Researcher: The target is BTB/POZ domain-containing protein KCTD9 from Bacillales, possibly just one domain of it. Its sequence is: MSSNGKSNTNNNTASPSPPVKIVKPKLPKQLEPMILSDFGVDDESSFIQSTCQDETLSYISADKVQFDQMIFHNVTFQHVTLHHAELTDLVFNHCDLSNVDLSEAIMYRVQFNHCKILGLDLTAATIRNVVFDHCTGDYATFRFANMKQVSFQSTSLVKSDFYHSELSKVEFADCQIDQSQFSGTKLAGIDLSRTDFHNIGVTLEDLQGCIISPHQAIPLTKIFGLVVKE

The starting design is a helical minibinder of 83 residues: SDDEEQERKLIAALAEFMEAIMEMKELSEADQKLVKAQFRRAARRFGEDRAVDELVEALLELGYEDEDEIRKLARKQIRKVQG

Structure prediction before any mutation:
Amino acid sequence: MSSNGKSNTNNNTASPSPPVKIVKPKLPKQLEPMILSDFGVDDESSFIQSTCQDETLSYISADKVQFDQMIFHNVTFQHVTLHHAELTDLVFNHCDLSNVDLSEAIMYRVQFNHCKILGLDLTAATIRNVVFDHCTGDYATFRFANMKQVSFQSTSLVKSDFYHSELSKVEFADCQIDQSQFSGTKLAGIDLSRTDFHNIGVTLEDLQGCIISPHQAIPLTKIFGLVVKE
Amino acid sequence: SDDEEQERKLIAALAEFMEAIMEMKELSEADQKLVKAQFRRAARRFGEDRAVDELVEALLELGYEDEDEIRKLARKQIRKVQG
């Protein structure tokens, strides 16, 4: 006898995942325009409650820089290293952070909207309440990153690297993740059903409890060495 | 100066509060790192009155639910500084 349709005892089934709750940047109503390149960025520099627009920032190498309650619009970061940066309440709109080194950064309530983040380095970063929306993040690295309450939306992460990261309440909505690396990253409870991939670096142990769509089952069997007859 | 002495006392009290919260709530090492950063930020930007509120808000945003206990502990630690 088939089970009737009244049972809701199937906890942790493949129902649609609830949206991840992401806290938005908390910005004052008035932000003062600034030309960040005029100030110079040195170790432990702190910039607050400002907007930065239409700049190219080049050849910056600084430790423990703080950006706090800022909006960056159409800013390009070129040859920029900001180790241990503390980023709080930020919005990046139409910015280019390609190959920026933000290793070991702490990010809290940050949004990247329509940004180029190709090769962005967030190695060993602590990331909380962050959105990447309509970004191009091919080759971005999140190795050893600790991520909680993070949303990737309409974002390309082709050949990105999540090796040995920790993901909690991380969502991927309409993302390309082909050739990305997840070895050493537990995917239990992570919903990949809204992603596109043919190949990802993953172990069977790490996949336990990962949520997929039916059409993703075939590429996963091929990843583990099964030959699929068409 | 008195202002510098009071600031050092506030920083020390907030550090003790942070240690107590981290132990009582068993925050992960990563969450501890973030909460410490937010506490330093709040103390510098807003002073003690807002710093406790900002810390409580961050803990709630991280999914921590014992707001009343957090606030009681924070008030206790801040009273040590204020005399």

What is the site like?

Modeller: All the structures and binding outcomes here come from computation, and none is measured. The site spans strands and loops, where the target's Ile106 and Tyr108 lie between acidic residues (Asp68, Glu86, Asp89) and basic ones (Lys26, Arg109, Arg128). The binder meets it with helices 2 and 3. Each candidate is made from, and compared with, the incumbent, the best design so far.

Researcher: What happens with Arg41 to Leu, Arg44 to Lys and Leu62 to Ala in the binder?

Modeller: Together they are predicted to weaken binding greatly. In helix 2, Arg41 forms salt bridges with target Asp68 and Asp89, and Arg44 hydrogen-bonds to target Gln66. In helix 3, Leu62 rests against target Arg128. The candidate cannot be placed reliably, so blaming the lost charge pairs or the shorter side chain at 62 is only inference.

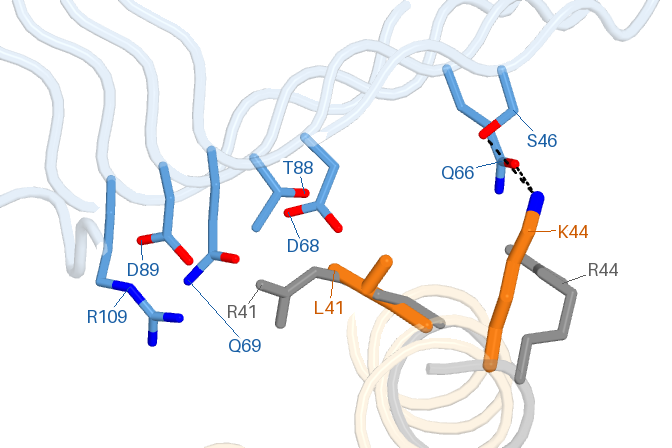
Binder Arg41 to Leu and Arg44 to Lys near target Gln66, Asp68 and Asp89, with old side chains gray, new ones orange and target residues blue. Only one of the repeated predictions is pictured each time, with dashes for its possible hydrogen bonds; the description keeps to bonds found in a majority of the models.

Researcher: And Ala30 to Glu, Arg45 to Lys and Glu61 to Met?

Modeller: That candidate is far less likely to bind, by the model, and has no dependable pose. In the incumbent, Ala30 touches target Asn146, Arg45 pairs with target Asp68, and Glu61 pairs with target Lys26 and Arg109. Methionine cannot make salt bridges, which may contribute, but the mutations cannot be separated.

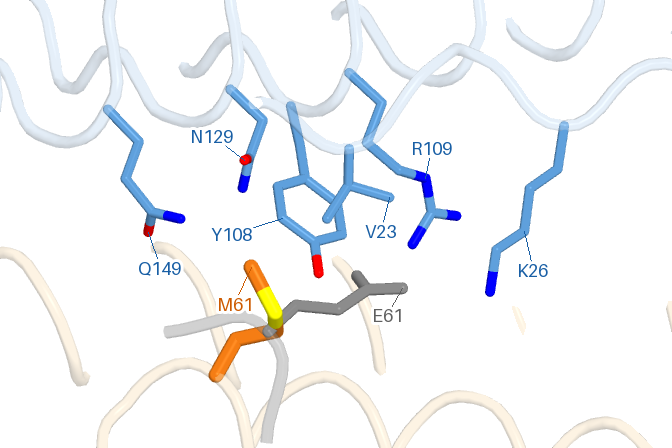
Binder Glu61 to Met beside target Lys26, Tyr108 and Arg109.

Researcher: What about Leu34 to Glu alone?

Modeller: It is predicted to be severely deleterious. Leu34, in helix 2, nestles among target Ile106, Tyr108, Thr126 and Arg128. With glutamate, no convincing complex emerges, probably because burying a carboxylate against this partly nonpolar surface is costly, even with an arginine nearby.

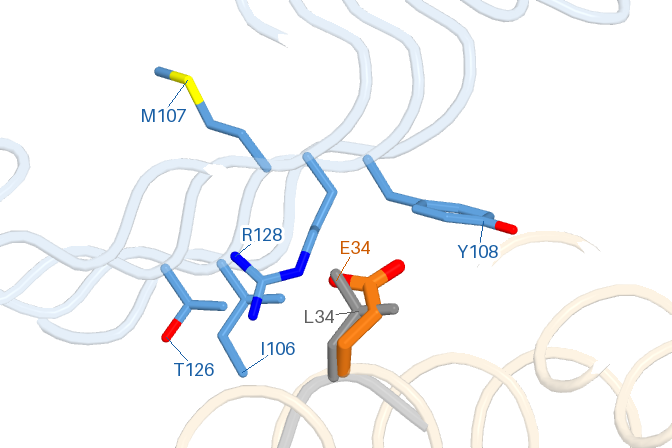
Binder Leu34 to Glu among target Ile106, Tyr108, Thr126 and Arg128.

Researcher: How do Arg44 to His, Glu61 to Ala and Leu62 to Phe fare?

Modeller: They are expected to reduce affinity sharply. His44 loses the hydrogen bond to target Gln66. Ala61 gives up both salt bridges and a hydrogen bond to target Tyr108. Phe62 keeps leucine's contacts with target Arg128 and Lys148, so the lost polar interactions seem the likelier cause.

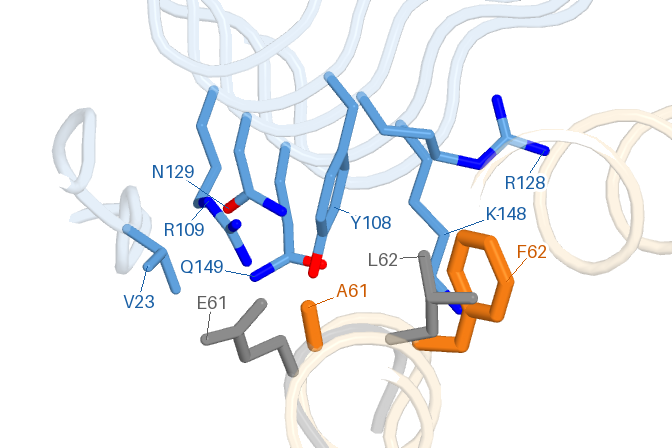
Binder Glu61 to Ala and Leu62 to Phe near target Tyr108, Arg109 and Arg128.

Researcher: What of Ala30 to Ser, Arg44 to Tyr and Ala58 to Arg?

Modeller: The set is predicted to be harmful. Ser30 gains hydrogen bonds to target Thr126, Arg128 and Asn146, but Tyr44 only grazes target Ser46. Arg58, in helix 3, hydrogen-bonds to target Tyr108 while bringing its positive charge near target Arg109. That repulsion, along with reduced packing by binder Leu34, may outweigh the new bonds.

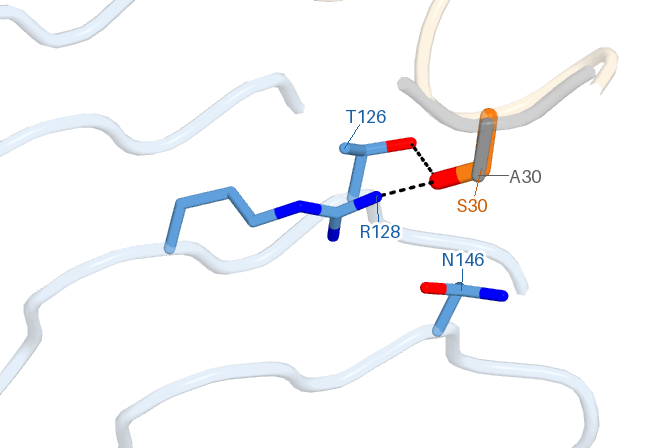
Binder Ala30 to Ser beside target Thr126, Arg128 and Asn146.

Researcher: What does Gln38 to Leu do?

Modeller: It is predicted to strengthen binding, and this candidate becomes the incumbent. Gln38, in helix 2, hydrogen-bonds to target Thr88 and lies against target Tyr108. Leucine keeps only the ring contact, suggesting that a nonpolar side chain, which sheds water more easily, suits this spot. Elsewhere, binder Glu48 gains a hydrogen bond to target Gln49.

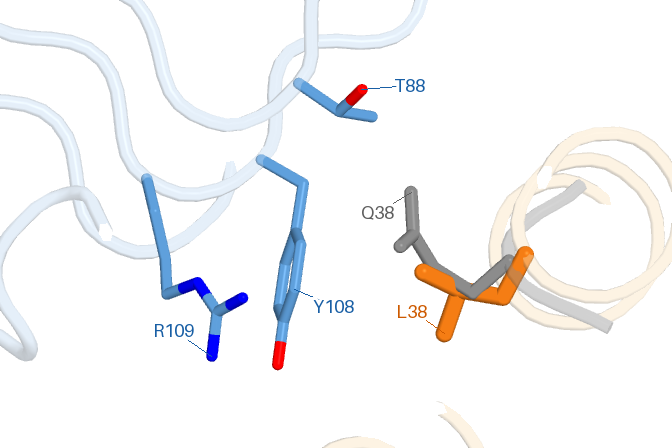
Binder Gln38 to Leu beside target Thr88 and Tyr108.

Researcher: What about Lys33 to Arg, Arg40 to Phe and Arg44 to Asn?

Modeller: These helix 2 mutations are predicted to be very harmful. Arg33 gains a hydrogen bond to target Thr126. However, Arg40 and Arg44 both pair with target Glu86 in this incumbent, and neither replacement holds a stable contact. Leaving that acid without these partners plausibly explains the loss.

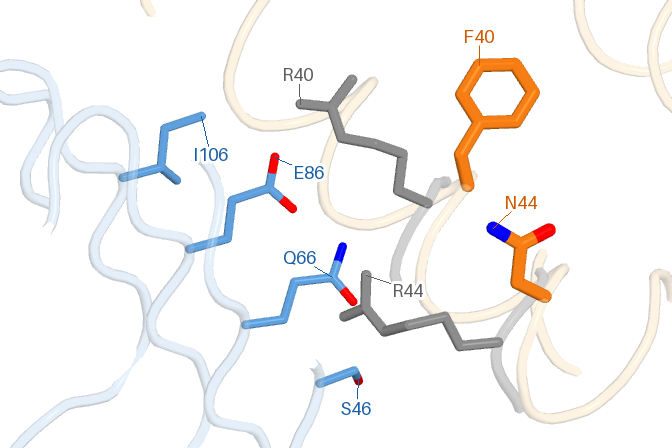
Binder Arg40 to Phe and Arg44 to Asn near target Gln66 and Glu86.

Researcher: And Ala30 to Lys, Arg44 to Asp and Ala58 to Lys?

Modeller: By the model, this candidate is much less likely to bind, and its placement is uncertain. Judging from the old contacts, Asp44 would face acidic target Glu86, while the lysines would replace small residues beside target Asn146 and Tyr108, near the basic patch. Repulsion or crowding could be responsible.

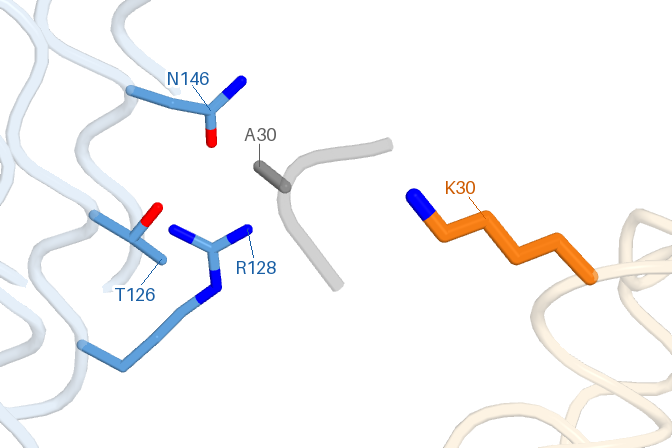
Binder Ala30 to Lys, laid onto the incumbent's pose, near target Arg128 and Asn146.

Researcher: How about Ala30 to Pro, Ala37 to Asp and Glu54 to Arg?

Modeller: They are expected to reduce affinity greatly, and no trustworthy pose results. Ala37 sits against target Glu86 and Ile106, awkward neighbours for an acid. Proline may also disturb helix 2. Glu54 only brushes target Gln69, so its contacts explain little.

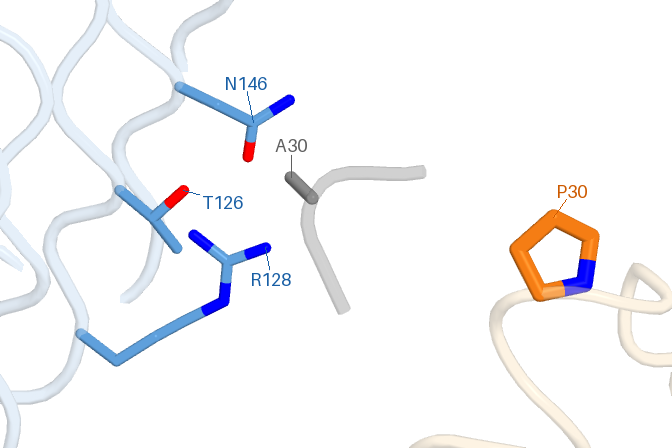
Binder Ala30 to Pro, laid onto the incumbent's pose, near target Thr126 and Asn146.

Researcher: What follows from Asp31 to Asn, Ala37 to Ile and Arg44 to Glu?

Modeller: The combination is predicted to be strongly deleterious. Asn31 trades salt bridges with target Arg128 and Lys148 for a hydrogen bond to that arginine, and Glu44 puts negative charge near target Asp68. Ile37 keeps alanine's partners, so the charge changes look more suspect.

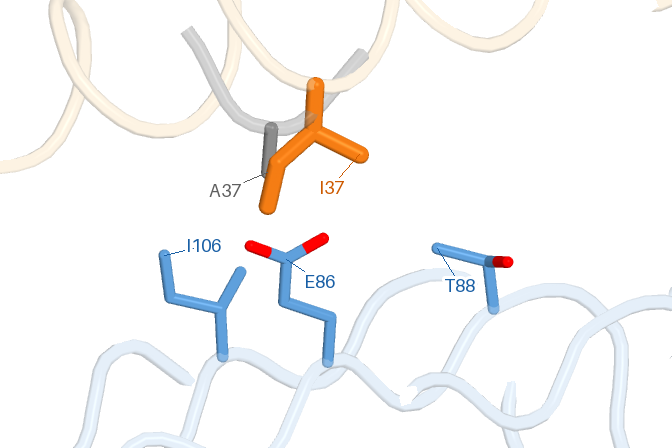
Binder Ala37 to Ile beside target Glu86 and Ile106.

Researcher: And Leu34 to Phe, Arg44 to Lys and Glu61 to Asp?

Modeller: These are predicted to weaken binding. Phe34 adds contact with target Ile106, while Lys44 still reaches target Gln66 but no longer pairs with target Glu86. Asp61 loses the bridges to target Lys26 and Arg109, presumably because it is a carbon shorter. Keeping a charge does not guarantee keeping its partners.

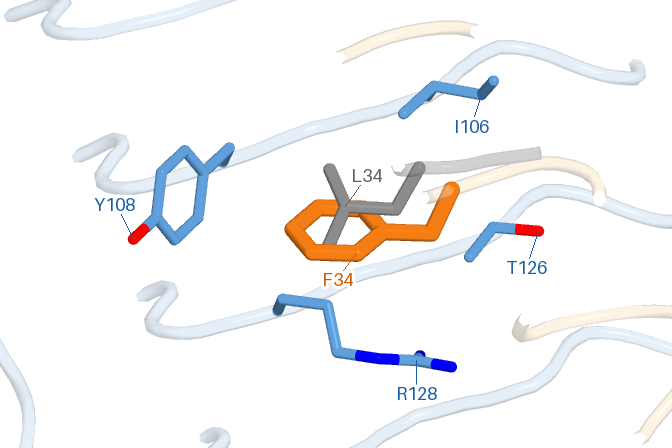
Binder Leu34 to Phe among target Ile106, Tyr108 and Arg128.

Researcher: What about Ala58 to Leu, Tyr64 to Phe and Gln77 to Met?

Modeller: They are expected to enhance affinity, and all three pass into the incumbent. Leu58 offers target Tyr108 more nonpolar surface, and binder Leu62 now meets that ring too, although binder Leu38 eases off it. Positions 64, in a loop, and 77, in helix 4, make no lasting target contact before or after. Better packing is a plausible cause, but no mutation is isolated.

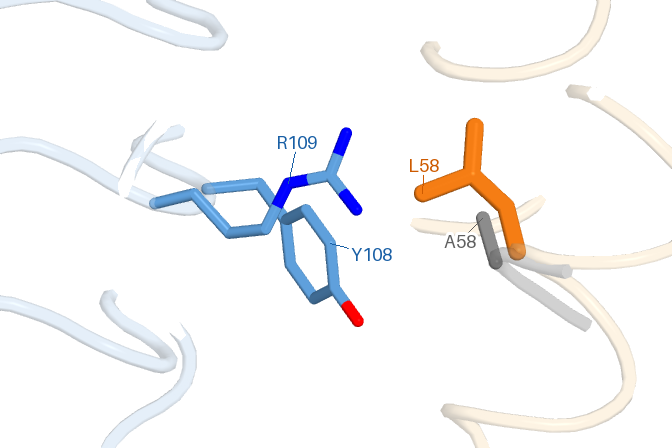
Binder Ala58 to Leu beside target Tyr108 and Arg109.

Researcher: How do Ala30 to Gln, Ala37 to Tyr and Leu38 to Trp fare?

Modeller: The candidate is less likely to bind, by the model. Gln30 still touches target Asn146, Tyr37 adds a hydrogen bond to target Thr88, and Trp38 spreads over target Thr88, Tyr108 and Arg109. Yet binder Leu34 leaves target Arg128, and binder Arg41 and Arg44 lose hydrogen bonds. The added bulk may displace its neighbours.

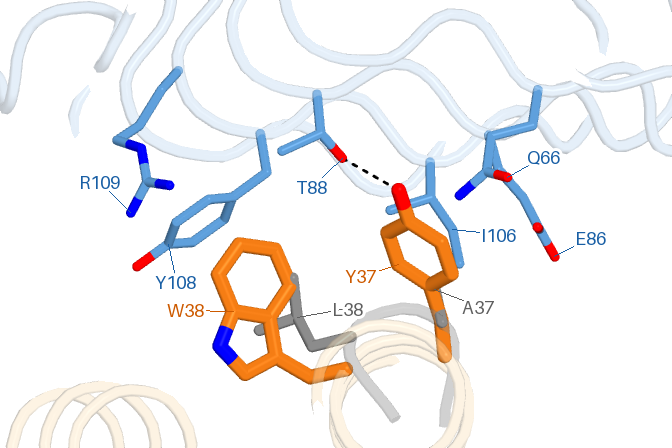
Binder Ala37 to Tyr and Leu38 to Trp near target Glu86, Thr88 and Tyr108.

Researcher: What of Ala37 to Asp, Arg41 to Gln and Glu61 to Asp?

Modeller: They are predicted to be deleterious, and the binder sits differently. Asp37 hydrogen-bonds to target Thr126, Gln41 lacks the bridges to target Asp68 and Asp89, and Asp61 pairs with target Arg128 instead of Arg109. The original charge pairs may help set the binder's orientation.

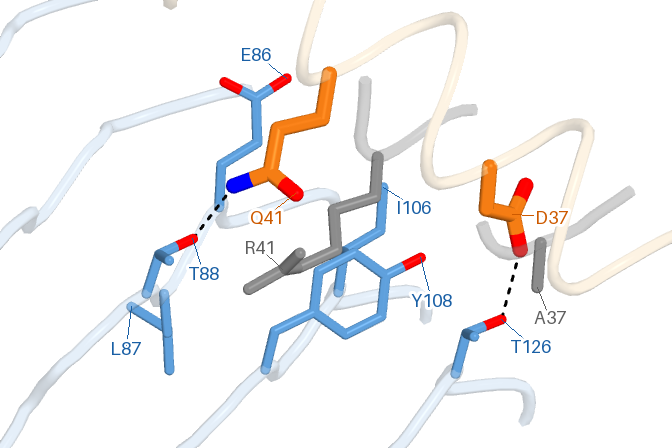
Binder Arg41 to Gln and Ala37 to Asp near target Thr88, Ile106 and Thr126, with the old binder laid onto the new pose.

Researcher: And Arg44 to Lys, Gly47 to Pro and Ile70 to Val?

Modeller: They are predicted to be beneficial, and all three are carried forward. Lys44 lets go of target Ser46 and Gln66, while positions 47, in a loop, and 70, in helix 4, have no persistent target contact either way. Elsewhere, binder Arg45 regains its bridge to target Asp68, and binder Glu54 pairs with target Arg109. Proline might stiffen the loop, but the mutated residues' own contacts do not explain the gain.

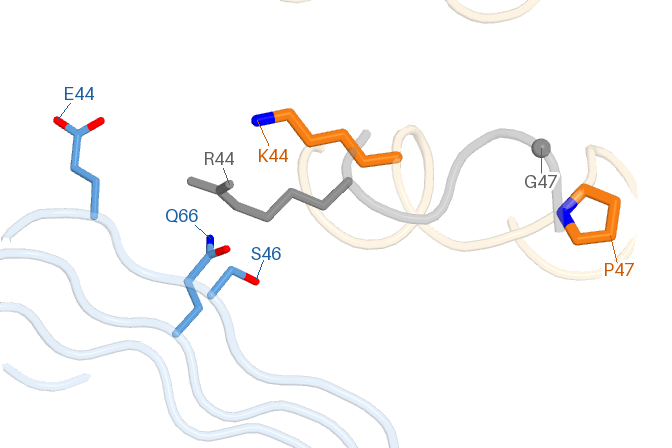
Binder Arg44 to Lys and Gly47 to Pro, with target Glu44, Ser46 and Gln66.

Researcher: Which design is best overall?

Modeller: That last candidate, which the model finds far more likely to bind than the start. It carries the new residues Leu38, Lys44, Pro47, Leu58, Phe64, Val70 and Met77, and its sequence is: SDDEEQERKLIAALAEFMEAIMEMKELSEADQKLVKALFRRAAKRFPEDRAVDELVELLLELGFEDEDEVRKLARKMIRKVQG

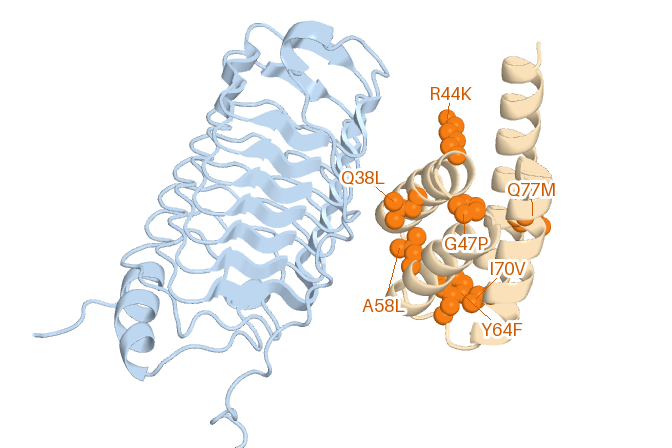
The final complex, with the target pale blue, the binder pale orange and side chains that differ from the start as orange spheres.

Researcher: So what does this target want from a binder?

Modeller: The predictions favor a nonpolar centre, with binder Leu34, Leu38 and Leu58 around target Tyr108, flanked by complementary charges. Binder arginines at 40, 41 and 45 meet target Glu86, Asp68 and Asp89. Binder acids at 31, 54 and 57 meet target Arg128, Arg109 and Lys26, and binder Glu61 has the reach to hydrogen-bond with target Tyr108 and Asn129. Alanine remains favored at binder positions 30 and 37, and a basic residue at 44.

The predictions argue against an acid at 34, 37 or 44, a positive charge at 58, large aromatics at 37 and 38 together, shortening Glu61, and removing the flanking charges. Only positions 34 and 38 are mutated alone, so the other preferences are inferred from contacts and combined mutations.